Side-chain substitutions in a minibinder against a Weissella oxidase family protein

The target is a pyridoxamine 5'-phosphate oxidase family protein from Weissella, possibly a single domain of it.

Target sequence: MANFNEYVAAAGQLLVMATAVDNQPSTRIMGFAQSTEAPNKWYLVTDPASAKVAELDANSKVAFNTMMGEGGRRISSNKGTLVRSEKTWADVKHYFEENKGFMAGHPTPEQEIILELTFPSALLASFVEAPEVINF

Its site combines a strand surface, including T27, R28 and I29, with a helix running from K100 to G105 and the following loop residues H106 and P107. The binder is an 86-residue minibinder.

Starting sequence: MRRKLKMKFRFLNENNEPMEVEVTLYLDDEGAIIELTHKGKKKTITTKSKVFKELKTDEELMDAALWIVIKKYGANGDIEAEIIES

A model of the two together, with the target as the first chain:
Amino acid sequence: MANFNEYVAAAGQLLVMATAVDNQPSTRIMGFAQSTEAPNKWYLVTDPASAKVAELDANSKVAFNTMMGEGGRRISSNKGTLVRSEKTWADVKHYFEENKGFMAGHPTPEQEIILELTFPSALLASFVEAPEVINF
Amino acid sequence: MRRKLKMKFRFLNENNEPMEVEVTLYLDDEGAIIELTHKGKKKTITTKSKVFKELKTDEELMDAALWIVIKKYGANGDIEAEIIES
């Protein structure tokens, strides 16, 4: 079995997030971090006023694909759930603070909200080994 | 002010609308001033975040600006970027 955490480390900290409201899909690039609570529980940070937050309140079903890393390694799922977290920036900042790009893009992260992404299964794909579906 | 870099980004937002955004970073020992210009409208963000002291190269500044654009405008798909003043 491929090491899921090796793929997370290879993927970096950007993904394409797909949402859908009223049969209209939308995508955008977002930053993420894997939690220590579960391998398939990831945190994202976003502006509470953004249109995507209202869309998620209407439909929490999402799909995502991480960017490619070493060996073409990436993670995807079309069974994701993305919801507002009860956690604050203070609770999650240790997952993000070593990422200079993230920190530059979020200069006032304490004014933002935390999203939780969970998924029951994911596809691990690369150029160097056979793809594998992981169930959590 | 220790450093200034002006960049231009072209991309589609999450509504499939074309965006052209200029990002100017003014960096000093105290943090950064971030100027964002879109359709002639300027927005300025001032921050004391220490991360900006650690950005040295054009590549690092471009990467920081990329994250700012992604976060601020919901960038989607391919993002074209160029330095227009350094």

Each variant is made from, and compared with, the best design so far, called the working design. All structures and binding effects here come from computation rather than measurement.

1. In silico, the A75D variant's affinity falls far below that of the working design. Binder A75 sits in a loop and forms a backbone-to-backbone hydrogen bond with target I29. With aspartate, no reliable complex is predicted. A charged side chain may be hard to accommodate where the backbones approach so closely.

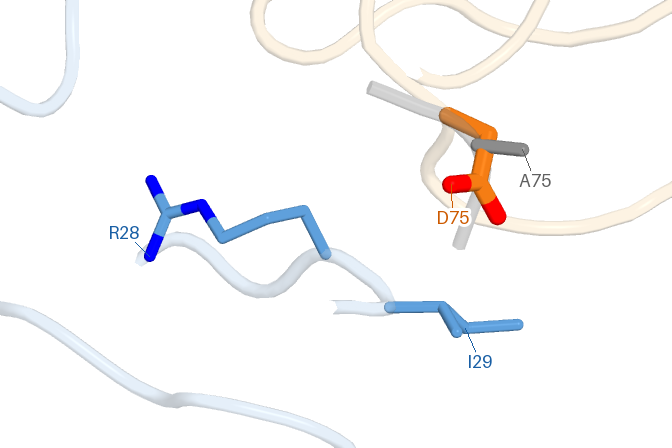
A75D, with the old side chain in gray, the new one in orange, and target R28 and I29 in blue. Throughout, dashed lines are the polar contacts of just the one model drawn; a bond that most other predictions lack is treated as absent in the text.

2. Once V51L/F52Y/G74R is introduced, the predicted interaction weakens sharply. In the binder's first helix, V51 rests against target K100, M103 and A104, and F52 against A104; binder loop residue G74 only grazes target R28. The variant cannot be placed with confidence. Every new side chain is larger, so crowding is plausible, but no single substitution can be blamed.

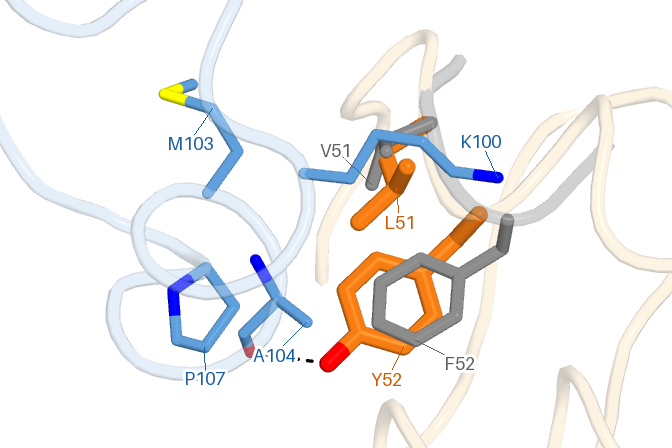
V51L/F52Y beside target K100, M103, A104 and P107.

3. The computed affinity of the I68Q variant, set against the working design, comes out behind. I68, in the binder's second helix, lies against target A104 and G105. Glutamine still meets G105 and hydrogen-bonds to the A104 backbone, but that polar contact apparently does not repay the loss of nonpolar packing.

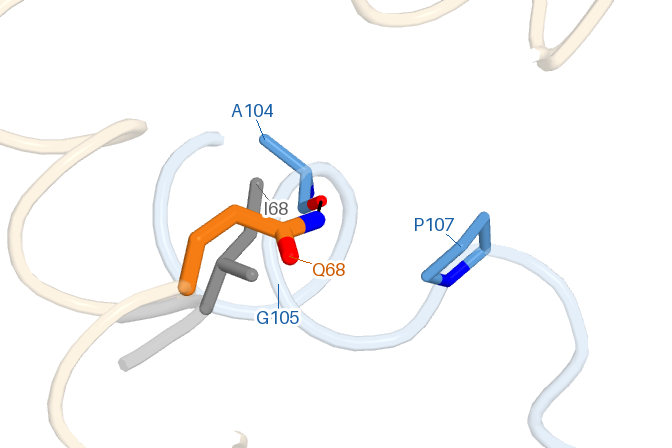
I68Q with target A104, G105 and P107.

4. Modelled affinity declines steeply for E14D/A64Y/A75M. Binder loop residue E14 originally forms a salt bridge with target R28, A64 in the second helix brushes target A104, and A75 bonds to target I29. The variant has no dependable binding geometry. A shorter acid could reach R28 less well, and either bulky replacement could clash, but these effects are not separated.

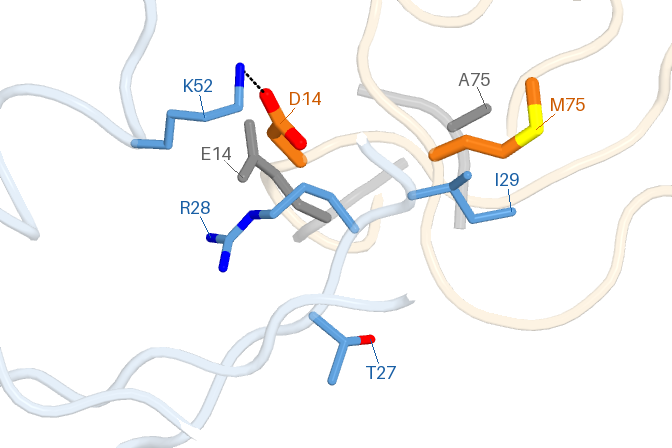
E14D/A75M near target T27, R28, I29 and K52.

5. With F52I/D63S/A75G in place, the interaction is predicted to weaken greatly. Beforehand, binder F52 contacts target A104, D63 in the second helix skims target G101, and A75 pairs with the target I29 backbone. No trustworthy complex emerges afterward. Losing the aromatic ring or loosening the loop with glycine might contribute.

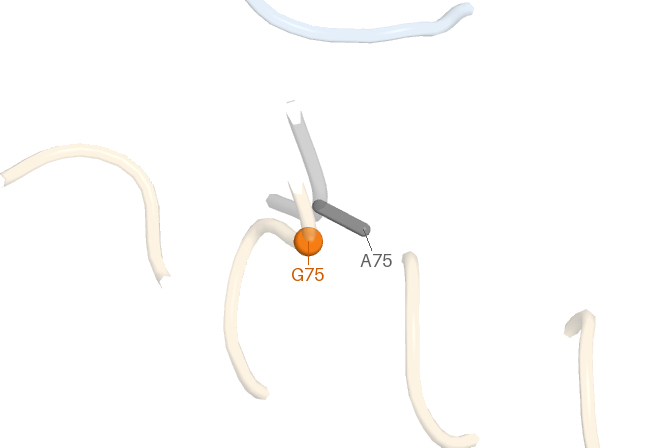
A75G, with no target residue close enough to be drawn.

6. The I70H variant comes out far behind the working design in expected affinity. Binder I70, in the second helix, packs against target I29, a pairing of hydrophobic side chains. Histidine leaves the binder without a convincing placement, perhaps because its flat, polar ring suits this patch poorly.

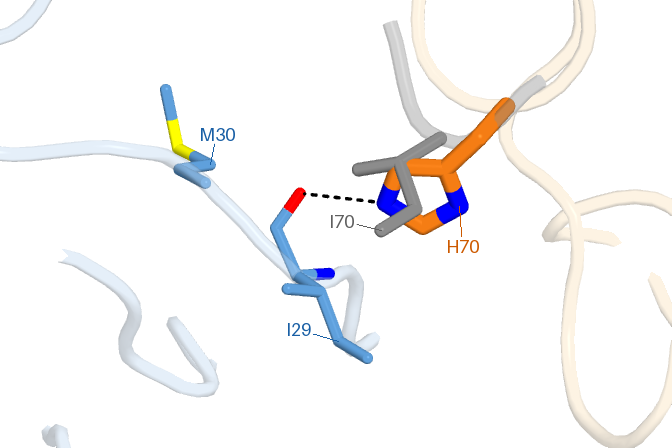
I70H beside target I29 and M30.

7. In silico, K71R lowers affinity relative to the working design. Binder K71, also in the second helix, lies against target H106 and forms a salt bridge with target E112. Arginine preserves these contacts and also touches target G105, so the contacts alone do not explain the decline.

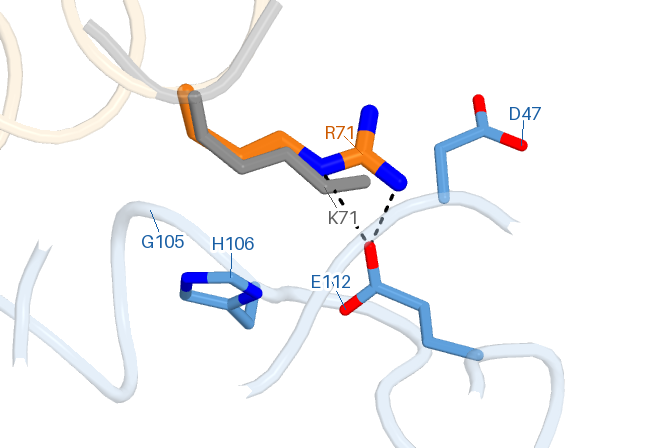
K71R among target D47, G105, H106 and E112.

8. Once N76P is introduced, the modelled interaction becomes much weaker. Binder loop residue N76 sits against target T27 and hydrogen-bonds to it, whereas the proline variant yields no reliable complex. Proline has no polar side-chain group and restricts the backbone, and either property could matter.

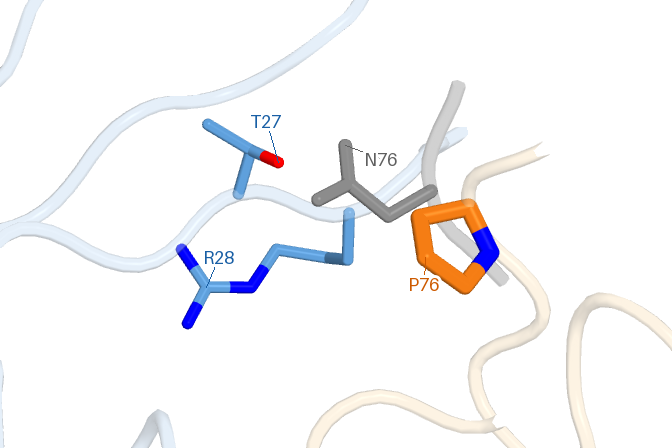
N76P with target T27 and R28.

9. The predicted affinity of T47Q/A64Y/N76Y trails the working design by a wide margin. Binder T47, in the fourth strand, originally meets target P107, while A64 lies near target A104 and N76 bonds to target T27. The variant's placement is too uncertain to give new contacts. Losing N76 is a reasonable suspect given variant 8, but is not isolated here.

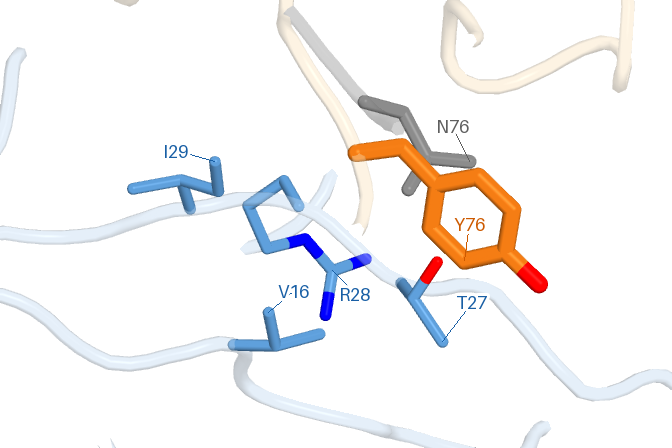
N76Y near target V16, T27, R28 and I29.

10. Computed affinity improves with K71A. Alanine gives up the salt bridge to target E112 but fits against target G105 and H106. Elsewhere, binder I34 and F52 gain contact with target P107, and binder K72 forms a salt bridge with target D47. Binder E54 and W67 lose their packing against target K100 and G31, respectively. Together with K71R, this suggests that a small side chain lets the helix settle better than a long, charged one. K71A joins the working design.

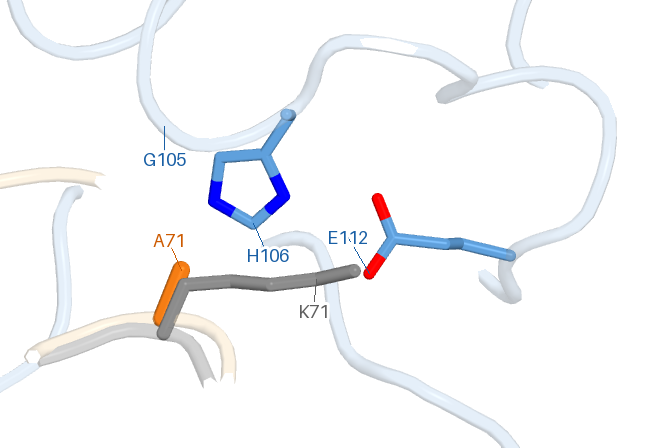
K71A with target G105, H106 and E112.

11. Once G77P is added, the predicted interaction strengthens. Glycine at this binder loop position has no lasting target contact, while proline nestles against target V16, I29 and M67. Binder E14 also gains a backbone hydrogen bond to target S26. The ring probably helps by covering hydrophobic surface, and it may steady the loop. G77P is carried forward.

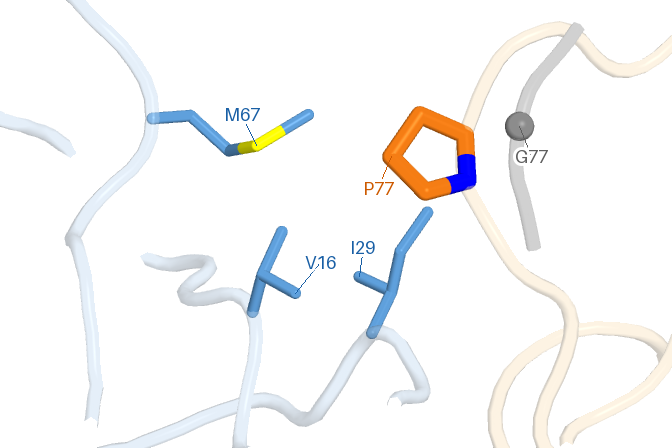
G77P beside target V16, I29 and M67.

12. Set against the working design, now K71A/G77P, the A75Q variant comes out behind in modelled affinity. The backbone hydrogen bond to target I29 disappears, and glutamine only grazes target T27 and R28. Binder E14 loses its bond to target S26, and binder N76 loses both its packing against T27 and its bond to that residue's backbone. The larger side chain seems to displace the loop, showing how a backbone contact can depend on side-chain choice.

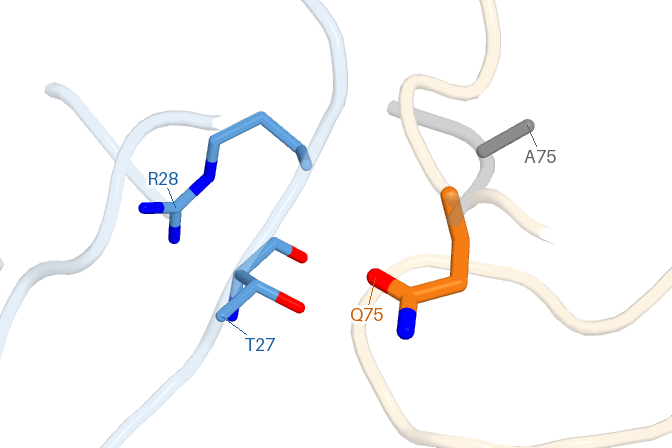
A75Q with target T27 and R28.

13. In silico, affinity drops sharply with E14Y. Binder E14 had a salt bridge to target R28 and a backbone bond to target S26. Tyrosine loses these, lying against target T27 and R28 and bonding to the I29 backbone. Meanwhile, binder A75 and N76 lose their bonds to the target backbone, and binder I68 no longer packs against target G105. Tyrosine appears to sacrifice a charge pair while competing with the binder's own loop.

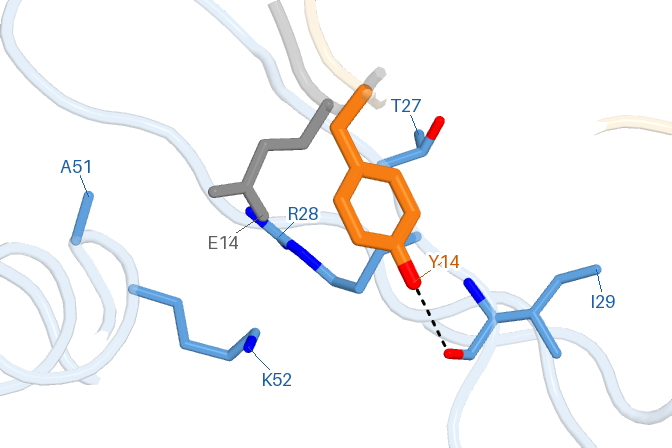
E14Y among target T27, R28, I29, A51 and K52.

14. With F52Q/A64G/A75N introduced, the computed interaction weakens greatly. In the working design, binder F52 meets target A104 and P107, A64 lightly touches A104, and A75 bonds to target I29. No credible complex is found for the variant. Lost aromatic packing, a helix destabilized by glycine and crowding at position 75 are all possible causes.

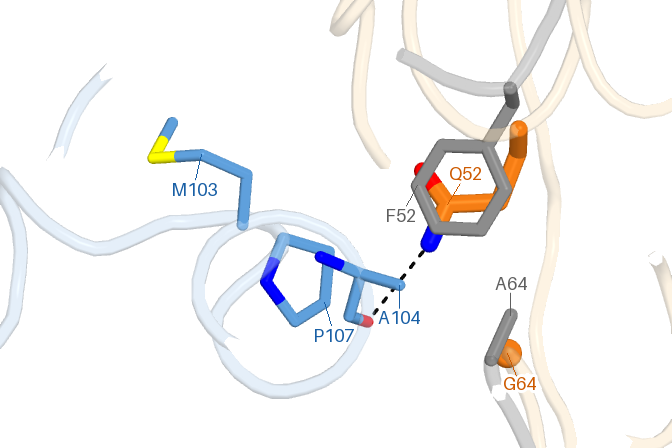
F52Q/A64G near target M103, A104 and P107.

15. The predicted affinity of R3Y/E54K/E59K comes out ahead of the working design. Binder positions 3, in the first strand, and 59, in the second helix, make no persistent target contact before or after. In the first helix, the E54 salt bridge to target K100 gives way to a hydrogen bond from the K54 backbone. K100 also gains packing from binder L55 and a salt bridge with binder E60. Binder W67 regains target G31, while binder I45 and P77 lose contact with target P107 and M67, respectively. The rearrangement around K100 may explain the gain, though no substitution can be credited alone. All three are kept.

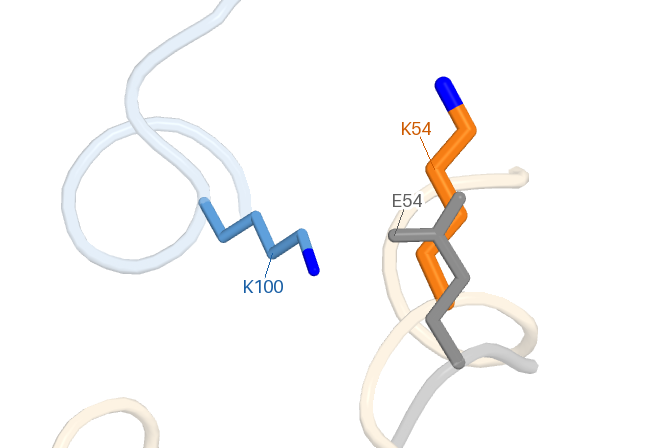
E54K beside target K100.

16. Modelled affinity for N76A falls far below that of the working design. Binder N76 packs against target T27 and hydrogen-bonds to both its backbone and its side chain. Alanine merely brushes target I29, and a new contact between binder W67 and target Q13 does not compensate. The bonds to T27 appear to be an important anchor.

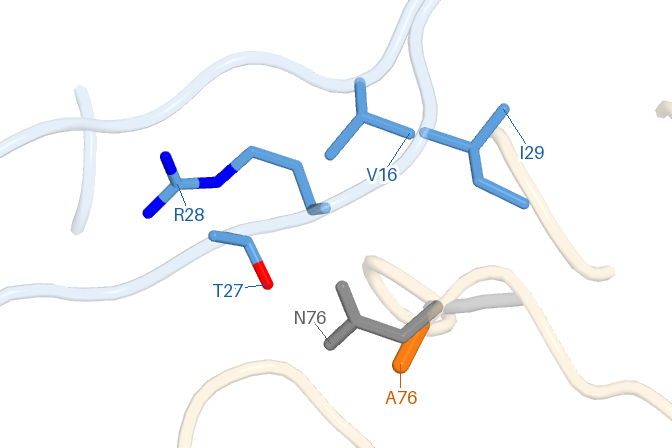
N76A with target V16, T27, R28 and I29.

17. Once N76D is introduced, the interaction is expected to weaken severely. Binder D76 loses the contacts with target T27 and only skims target I29, while binder W67 again reaches target Q13. Aspartate is about the size of asparagine, but it is charged and its side chain cannot donate a hydrogen bond. The position therefore seems to need the amide itself.

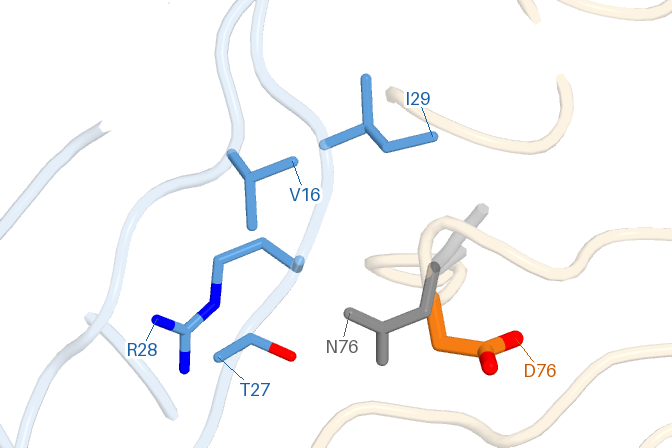
N76D with target V16, T27, R28 and I29.

The best design overall is variant 15, which carries R3Y/E54K/E59K/K71A/G77P. It is predicted to bind far better than the starting design, and its interface is modelled with confidence.

Final sequence: MRYKLKMKFRFLNENNEPMEVEVTLYLDDEGAIIELTHKGKKKTITTKSKVFKKLKTDKELMDAALWIVIAKYGANPDIEAEIIES

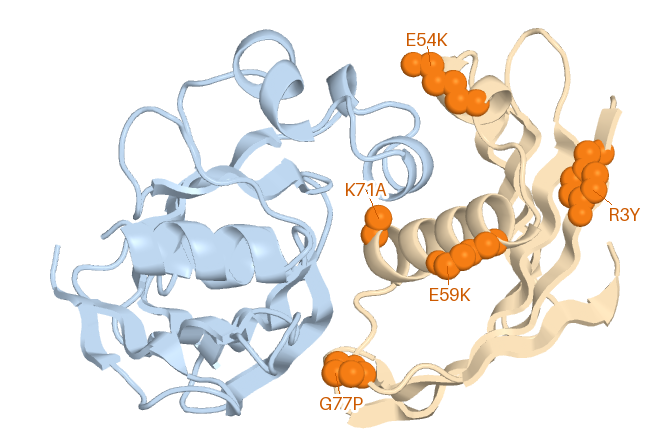
The whole final complex, with the target in pale blue, the binder in pale orange and side chains that differ from the start as orange spheres.

Along the target strand, the predictions favor a close-fitting binder loop: small A75 for backbone pairing with target I29, the N76 amide for target T27, and P77 for hydrophobic target V16 and I29. They also favor glutamate at binder position 14, opposite target R28, and nonpolar I70 against target I29.

Along the target helix and its following loop, they favor nonpolar binder I68 and small A71, even at the cost of a salt bridge. Binder V51, F52 and W67 supply hydrophobic packing, I34 and T47 meet target P107, and K54, L55 and E60 surround target K100, although none of these is tested alone. The predictions argue against larger or charged residues at binder position 75, polar ones at 68 and 70, long basic ones at 71, tyrosine at 14, and replacing the asparagine at 76.